# Antibody Fv design against RNA polymerase subunit Rpo5

Target, DNA-directed RNA polymerase subunit Rpo5: MTKKFDVLTHDLVPNHILLTEEETQELLKRYSITRGQLPKIKSSDVVVKQIGAKPGDVLKIIRRSLTAGKAVAYRLVID

Starting Fv: VH: QVQLQQSGAELVKPGASVKLSCKASGYTFTSYEYNWVRQRPEQGLEWIGWIYPRNGQTQYNEKFKGKATLTTDTSSSTAYMQLSRLTSEDSAVYFCARELAVSGFAYWGQGTLVTVSA VL: DIVMTQSPATLSVTPGDRVSLSCRASQSIGDDLHWYQQKSHESPRLLIKYASELVSGIPSRFSGSGSGSDFTLSINSVEPEDVGVYYCQNDYDDPDTFGAGTKLELK

A model of the two together, with the target as the first chain:
């Protein structure tokens, strides 16, 4: 199988980073929001299951693209 | 308690390769990006690249492409960096660091000294 | 790549002095700027994140300011234990580049 060297048409897969409780509280304080005000992701989501995140956990999602650079989003895991 | 424990000092000859390790403890290994940073004697910090253990995805500083190769072993919660075709310019302390999810490298290994000598 | 330029290269001070260390980014990076302290023979230590947020456990004499492309780390009353090299780091885009550092030393 020939290696695929043309990456100009593809972005990196988003990395999902699990926050600790301390990191979550720092995030909420930084933006002056509550946990419930975060956008949501389901605990049934494949990535959530793979990283072992549970309802109540907060994820940092890092999307990197050749054209838009680095973009960061945060999501609360829910049932 | 988050800890990053790095492998011991290496003394190697020019042209050789070396594989450095960074063992993580106190948290879920696959949920974080692991960064590597070089510091040559009396010089500043140089970012080498990161690896995300879940899928092995990496990004390298262009300066280090072809020199450094990042891998992980999830069963041992260990990140690795292989340095190839060593020259005296590669003599340095190499750190692993974990990015805080809210940002910044809050957790650093103790560093591994690599000395390349004929 | 975003280039981080720090000045001065070396700063010689007396305990009790108020000092300011400069970091400039080659483009606007918002507040995606972190400061580290590295003492001799130690790993770097995160001091300030997001330009101005003091990390838990860091003495309150440290503060950070700035946004966009111009950033300052301030120490309002230097202690002997503050000797070391201070680095700024961009976190706006990869690569997460560091400045060359400012060495803080006692007179």
């Amino acid at each position: 199988m020939t290696k695929k060297f043309d990456v100009l048409t593809h972005d990196l897969v988003p990395n999902h980073i699990l926050l600790t409780e301390e990191e979550t509280q720092e995030l909420l304080k930084r933006y002056s929001i509550t946990r419930g005000q975060l956008p949501k992701i389901k605990s049934s989501d494949v990535v959530v299951k793979q990283i072992g995140a549970k309802p109540g956990d907060v994820l940092k999602i890092i999307r990197r693209s050749l054209t838009a650079g680095k973009a960061v989003a945060y999501r609360l895991v829910i049932d | 308690q988050v800890q990053l424990q790095q492998s011991g000092a290496e003394l190697v000859k020019p042209g050789a390769s070396v594989k450095l390790s960074c063992k993580a403890s106190g948290y879920t290994f696959t949920s974080y990006e692991y960064n590597w940073v070089r510091q040559r004697p009396e010089q500043g910090l140089e970012w080498i690249g990161w690896i995300y253990p879940r899928n092995g995805q990496t990004q390298y500083n262009e300066k280090f492409k072809g020199k450094a190769t990042l891998t992980t072993d999830t069963s041992s919660s260990t990140a690795y960096m292989q340095l190839s075709r060593l020259t005296s310019e590669d003599s340095a302390v190499y750190f692993c660091a974990r990015e805080l999810a809210v940002s910044g490298f809050a957790y650093w290994g103790q560093g591994t000294l690599v000395t390349v000598s004929a | 790549d975003i280039v981080m330029t720090q000045s001065p290269a070396t700063l010689s001070v007396t305990p009790g002095d108020r000092v300011s260390l400069s970091c400039r980014a080659s483009q606007s990076i918002g507040d995606d700027l972190h400061w580290y302290q590295q003492k001799s023979h130690e790993s770097p230590r995160l001091l300030i994140k997001y330009a101005s947020e003091l990390v838990s456990g860091i003495p309150s004499r440290f503060s950070g300011s700035g946004s966009g492309s111009d950033f300052t780390l301030s120490i309002n009353s230097v202690e002997p234990e503050d000797v070391g090299v201070y680095y700024c780091q961009n976190d706006y885009d990869d690569p997460d580049t560091f400045g060359a550092g400012t060495k803080l030393e006692l007179k």

The site combines a strand (N15 to L18), a helix (E23, E26, R30) and the basic residues K60, R64 and K70. Heavy-chain loops cover the strand and reach E23, while the light chain meets R30 and K70. Binder residues carry H: or L:, target residues have no prefix, and numbering is sequential along each chain. All structures and effects described here are computed, with no experimental testing.

Mutant 1. H:S31T/H:N55S/H:R98E/H:S103T alters two residues that graze the strand, the H:R98 salt bridge to E23, and H:S103, which has no steady contact. Predicted affinity decreases sharply, and no reliable pose emerges. Placing an acid opposite E23 is a plausible cause, though it is not isolated.

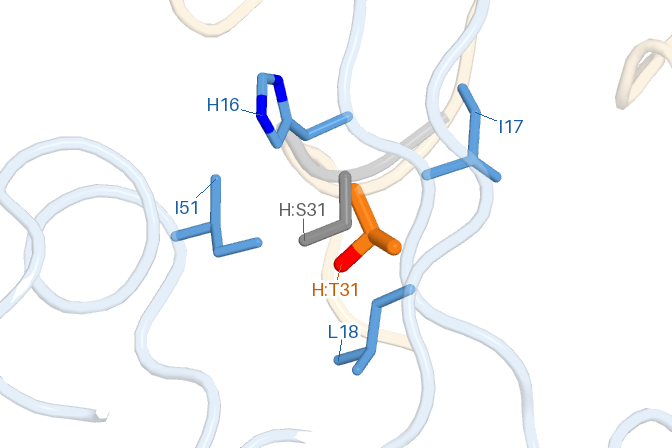
H:S31T near H16, I17 and L18, overlaid on the parent pose, with the old side chain gray, the new one orange and target residues blue. The close-ups each come from a single predicted structure, whose polar contacts are dashed; the discussion ignores those that don't recur across predictions.

Mutant 2. In H:Y52G/L:D31N/L:Y50R/L:S56L, H:Y52 originally lies against N15 and H16, L:D31 and L:Y50 engage R30, and L:S56 brushes E22. The combination is computed to be highly unfavorable, with an uncertain pose. Glycine probably forfeits strand packing, while R30 would lose an acid and face another arginine.

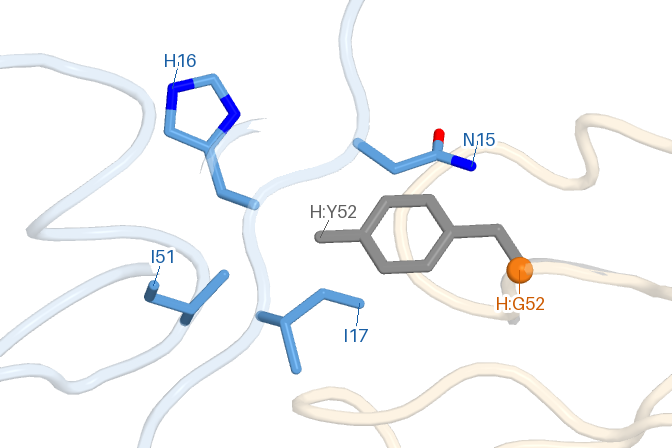
H:Y52G beside N15 and H16, overlaid on the parent pose.

Mutant 3. H:E33T/H:Y52H/H:L100Y/L:Y50H replaces the H:E33 contacts with N15, I17 and R64, along with side chains resting on the strand, E23 and R30, respectively. Predicted binding is reduced. The complex cannot be modelled reliably, leaving the cause unresolved.

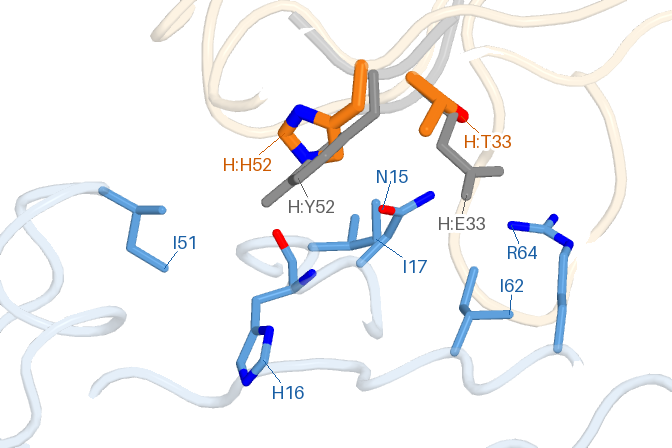
H:Y52H/H:E33T near N15, I17 and R64, overlaid on the parent pose.

Mutant 4. H:E33Q/L:D94E changes two acids that pair with R64; H:E33 also contacts N15 and I17, and L:D94 pairs with K70. Predicted affinity increases, making this the parent sequence. In a shifted pose, H:Q33 rests on I17, H:Y52 hydrogen-bonds to the L18 backbone, and L:E94 bridges to R64 while lying along K70. The longer acid may serve R64 well enough to let a neutral residue sit by hydrophobic I17, but neither mutation is tested alone.

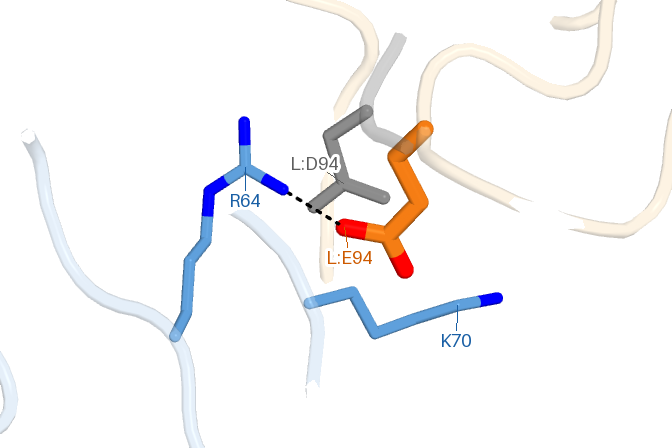
L:D94E with R64 and K70.

Mutant 5. L:G30D changes a CDR-L1 glycine with no steady target contact. It is expected to reduce affinity greatly. The aspartate finds no partner either, but the pose moves and H:Q33 leaves I17. The loop may need glycine's flexibility, or may not tolerate another acid beside L:D31 and L:D32.

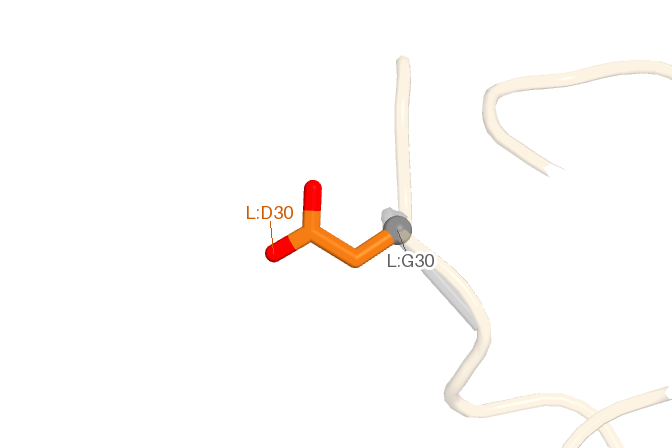
L:G30D, with the parent binder overlaid on the new pose and no target residue close enough to draw.

Mutant 6. H:S31W/H:Y52A/L:Y92F/L:D93P covers light contacts at H:S31 (L18, T20, E23) and L:Y92 (K70), plus backbone hydrogen bonds from H:Y52 to L18 and L:D93 to K70. Predicted binding is greatly reduced, without a dependable pose. Lost aromatic packing on I17 or a proline-distorted CDR-L3 could be responsible.

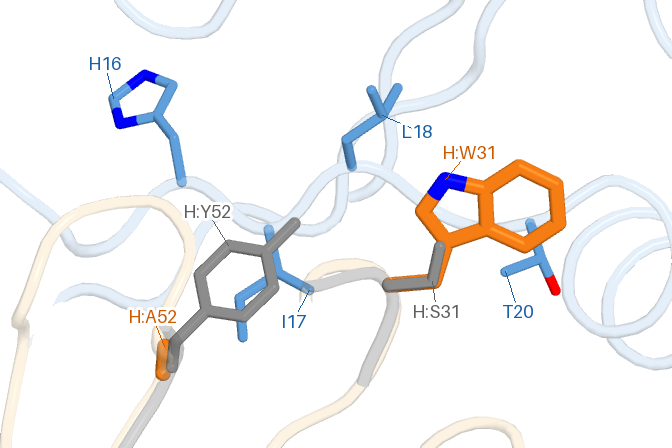
H:S31W/H:Y52A near I17, L18 and T20, overlaid on the parent pose.

Mutant 7. H:A101R enlarges a CDR-H3 residue whose backbone hydrogen-bonds to E23 and K60. The mutation is computed to be unfavorable. Arginine sits close to K60, those bonds disappear and the pose shifts, suggesting charge repulsion and perhaps crowding.

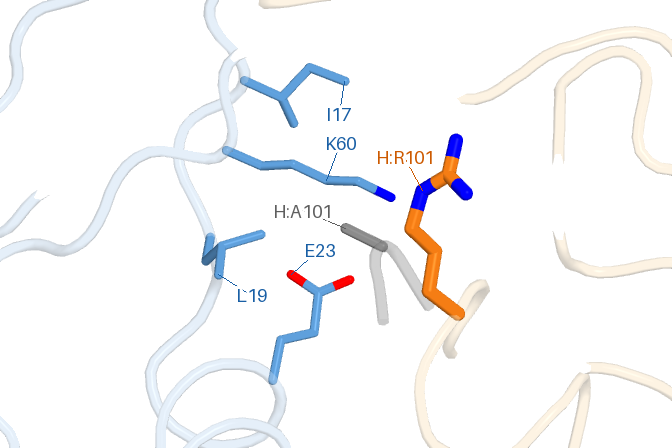
H:A101R among L19, E23 and K60.

Mutant 8. H:Y32Q/H:L100K replaces a ring lying on T20 and E23 and a leucine that just reaches E23. Predicted affinity decreases. Yet H:Q32 hydrogen-bonds to E23, and H:K100 forms salt bridges with E22 and E26. These exposed pairings may not repay the cost of shedding water and losing packing, including that of H:V102 on E23.

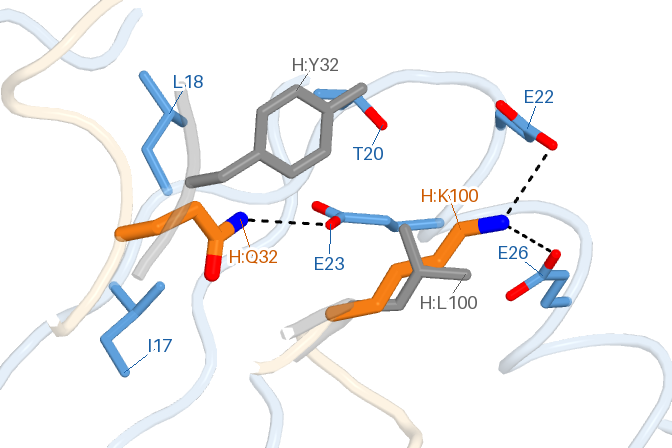
H:Y32Q/H:L100K near T20, E22, E23 and E26.

Mutant 9. H:S103W/L:Y50D changes a serine hydrogen-bonded to E26 and a tyrosine lying against R30. The pair is expected to reduce affinity severely, and its placement is uncertain. Tryptophan may be too bulky beside the helix, and aspartate, though complementary to R30, lacks the ring's packing surface.

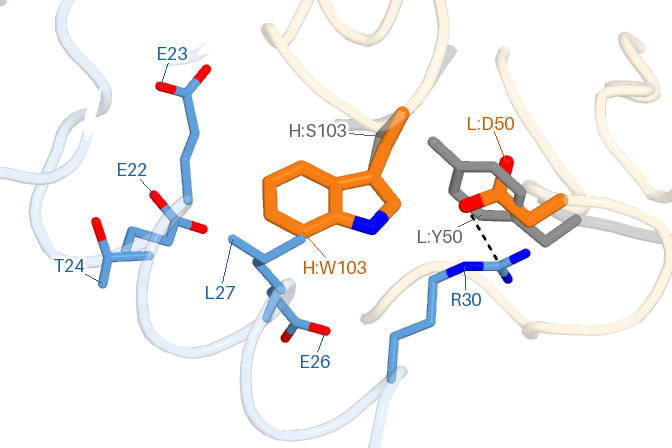
H:S103W/L:Y50D near E26, L27 and R30.

Mutant 10. H:S31N lengthens a residue in marginal contact with L18, T20 and E23. Predicted binding is essentially unchanged, so the parent sequence stays. Asparagine settles against T20, but H:V102 loses L27, which may offset the gain.

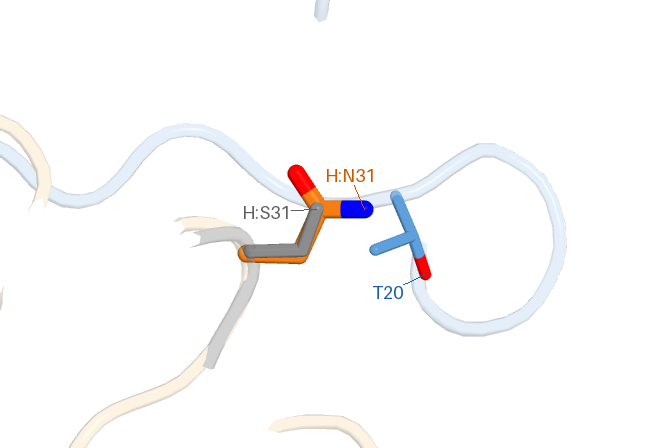
H:S31N beside T20.

Mutant 11. H:Y32F/H:Q33V/H:A101D/L:D91Y alters packing on T20 and E23, packing on I17, the residue backbone-bonded to E23 and K60, and a slight K70 contact, respectively. Predicted affinity decreases steeply, with no trustworthy pose. H:D101 might suit K60 but repel E23; its share cannot be separated.

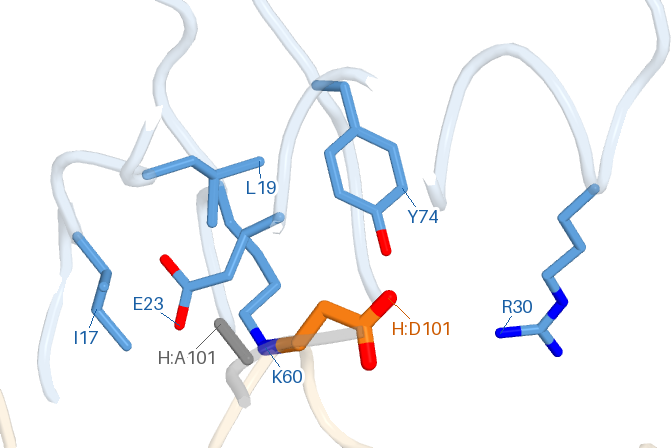
H:A101D among L19, E23 and K60.

Mutant 12. L:Y92E/L:D93N changes a tyrosine that skims K70 and an aspartate hydrogen-bonded to that residue's backbone. The result is computed to be unfavorable. Both contacts persist, so they offer no explanation, and the new glutamate forms no salt bridge.

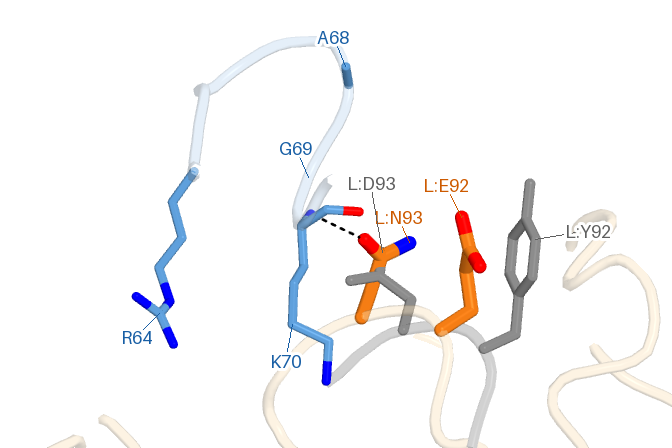
L:Y92E/L:D93N near G69 and K70.

Mutant 13. H:S31L/H:R54H/L:E53L/L:D91N replaces H:R54, which touches L18 and bonds to the I51 backbone, and three residues lightly touching the T20 region, R30 and K70. Predicted binding is strongly reduced. H:L31 meets L18, H:H54 holds I51 and L:N91 bonds to K70 through its backbone, but L:L53 loses contact. Removing acids near R30 and K70 may contribute, although the contacts hardly explain so large an effect.

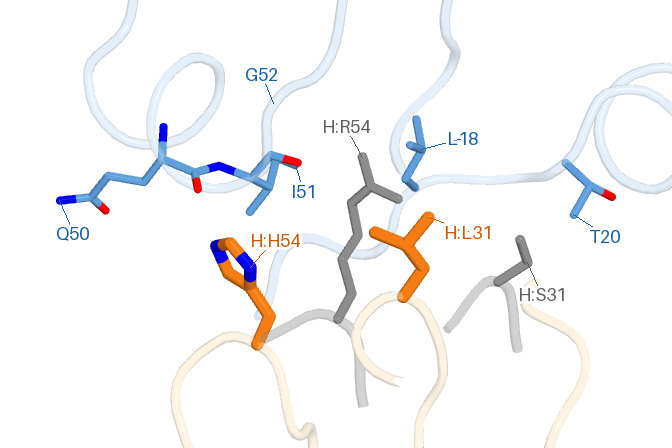
H:S31L/H:R54H near L18 and I51.

Mutant 14. H:Q57D shortens a CDR-H2 residue that hydrogen-bonds to N15 and the H16 backbone. It is expected to enhance affinity and joins the parent sequence. Aspartate keeps only the N15 bond. A shorter, charged acceptor may hold that amide more firmly, though the contacts do not show why it helps.

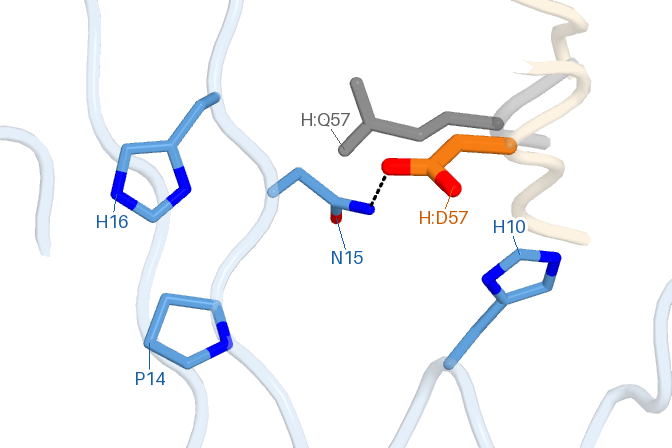
H:Q57D beside N15 and H16.

Mutant 15. L:E53Q neutralizes an acid that now forms a salt bridge with R30. Predicted binding is about unchanged, and the mutation is not kept. Glutamine only brushes R30, but L:Y50 gains a hydrogen bond to it, possibly compensating.

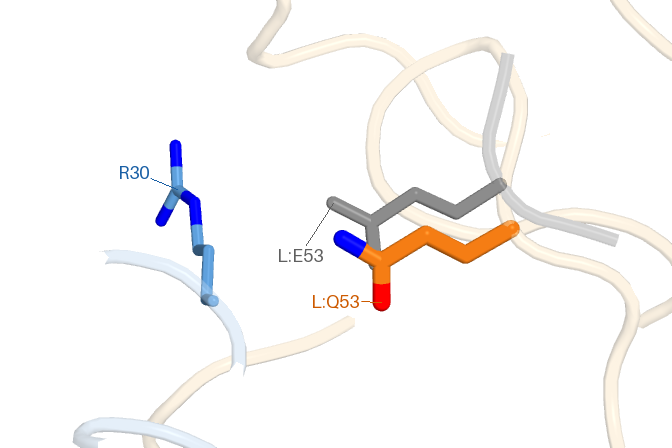
L:E53Q beside R30.

Mutant 16. H:N55D/L:D31L changes a slight H16 contact and another R30 salt bridge. Predicted affinity decreases greatly, and the pose becomes unreliable. R30 may depend on L:D31 more than on L:E53, although H:N55D could also be responsible.

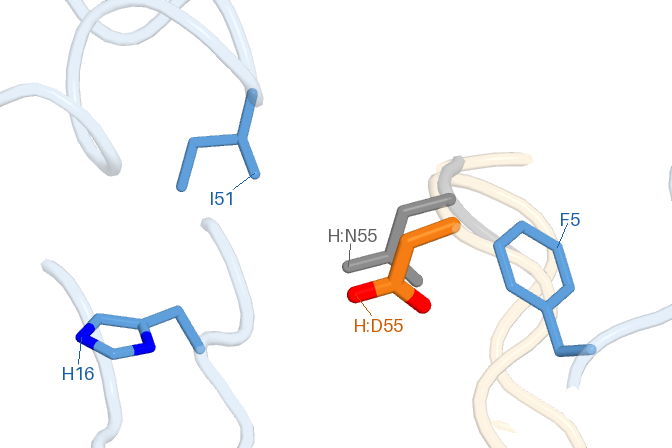
H:N55D near F5, H16 and I51, overlaid on the parent pose.

Mutant 17. H:S31N/H:P53A/H:L100S/H:A106D changes the marginal contact near T20, a leucine resting on E23, and two residues without steady contacts, H:P53 and H:A106. Predicted binding is improved, and all four are kept. H:N31 meets T20, H:S100 hydrogen-bonds to E23, and H:A101 and H:V102 settle onto L19, while H:Y32 loses its packing. A small polar residue may let CDR-H3 sit closer. H:S31N alone was neutral in an earlier parent, and the others are not isolated.

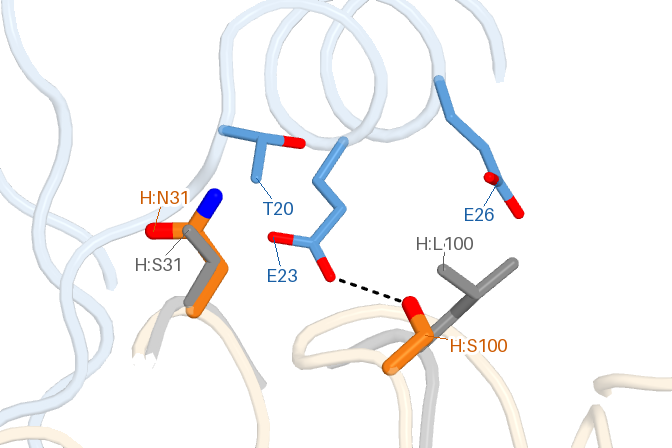
H:S31N/H:L100S near T20, E23 and E26.

Mutant 17 is the best design, carrying H:S31N/H:Q33's parent change H:E33Q/H:P53A/H:Q57D/H:L100S/H:A106D/L:D94E. Its modelled interface is confident, and its predicted binding is far better than that of the starting Fv.

Final Fv: VH: QVQLQQSGAELVKPGASVKLSCKASGYTFTNYQYNWVRQRPEQGLEWIGWIYARNGDTQYNEKFKGKATLTTDTSSSTAYMQLSRLTSEDSAVYFCARESAVSGFDYWGQGTLVTVSA VL: DIVMTQSPATLSVTPGDRVSLSCRASQSIGDDLHWYQQKSHESPRLLIKYASELVSGIPSRFSGSGSGSDFTLSINSVEPEDVGVYYCQNDYDEPDTFGAGTKLELK

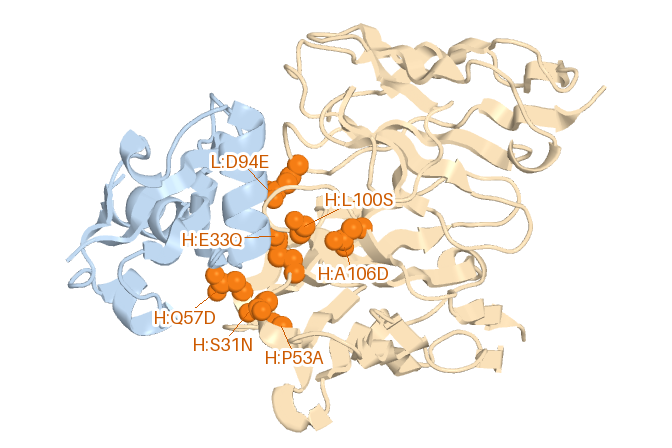
The final complex, with the target pale blue, the binder pale orange and side chains that differ from the start as orange spheres.

The predictions favor a compact CDR-H3 against the helix: small hydroxyl residues at H:100 and H:103 for E23 and E26, alanine at H:101 with its backbone bonded to E23 and K60, and valine at H:102 over L19 and L27. Along the strand, they favor aspartate at H:57 for N15, with glutamine at H:33 and tyrosine at H:52 against I17. R30 is served by L:Y50 and a nearby acid, while CDR-L3 supplies L:D91 and L:D93 for K70 and L:E94 for R64. Support for the two tyrosines and L:D31 comes only from combined mutations, and the charge at L:53 appears dispensable.

The clearest mutations to avoid are H:A101R, beside K60, and L:G30D, despite its lack of target contact. Extra salt bridges to the helix do not guarantee better predicted binding.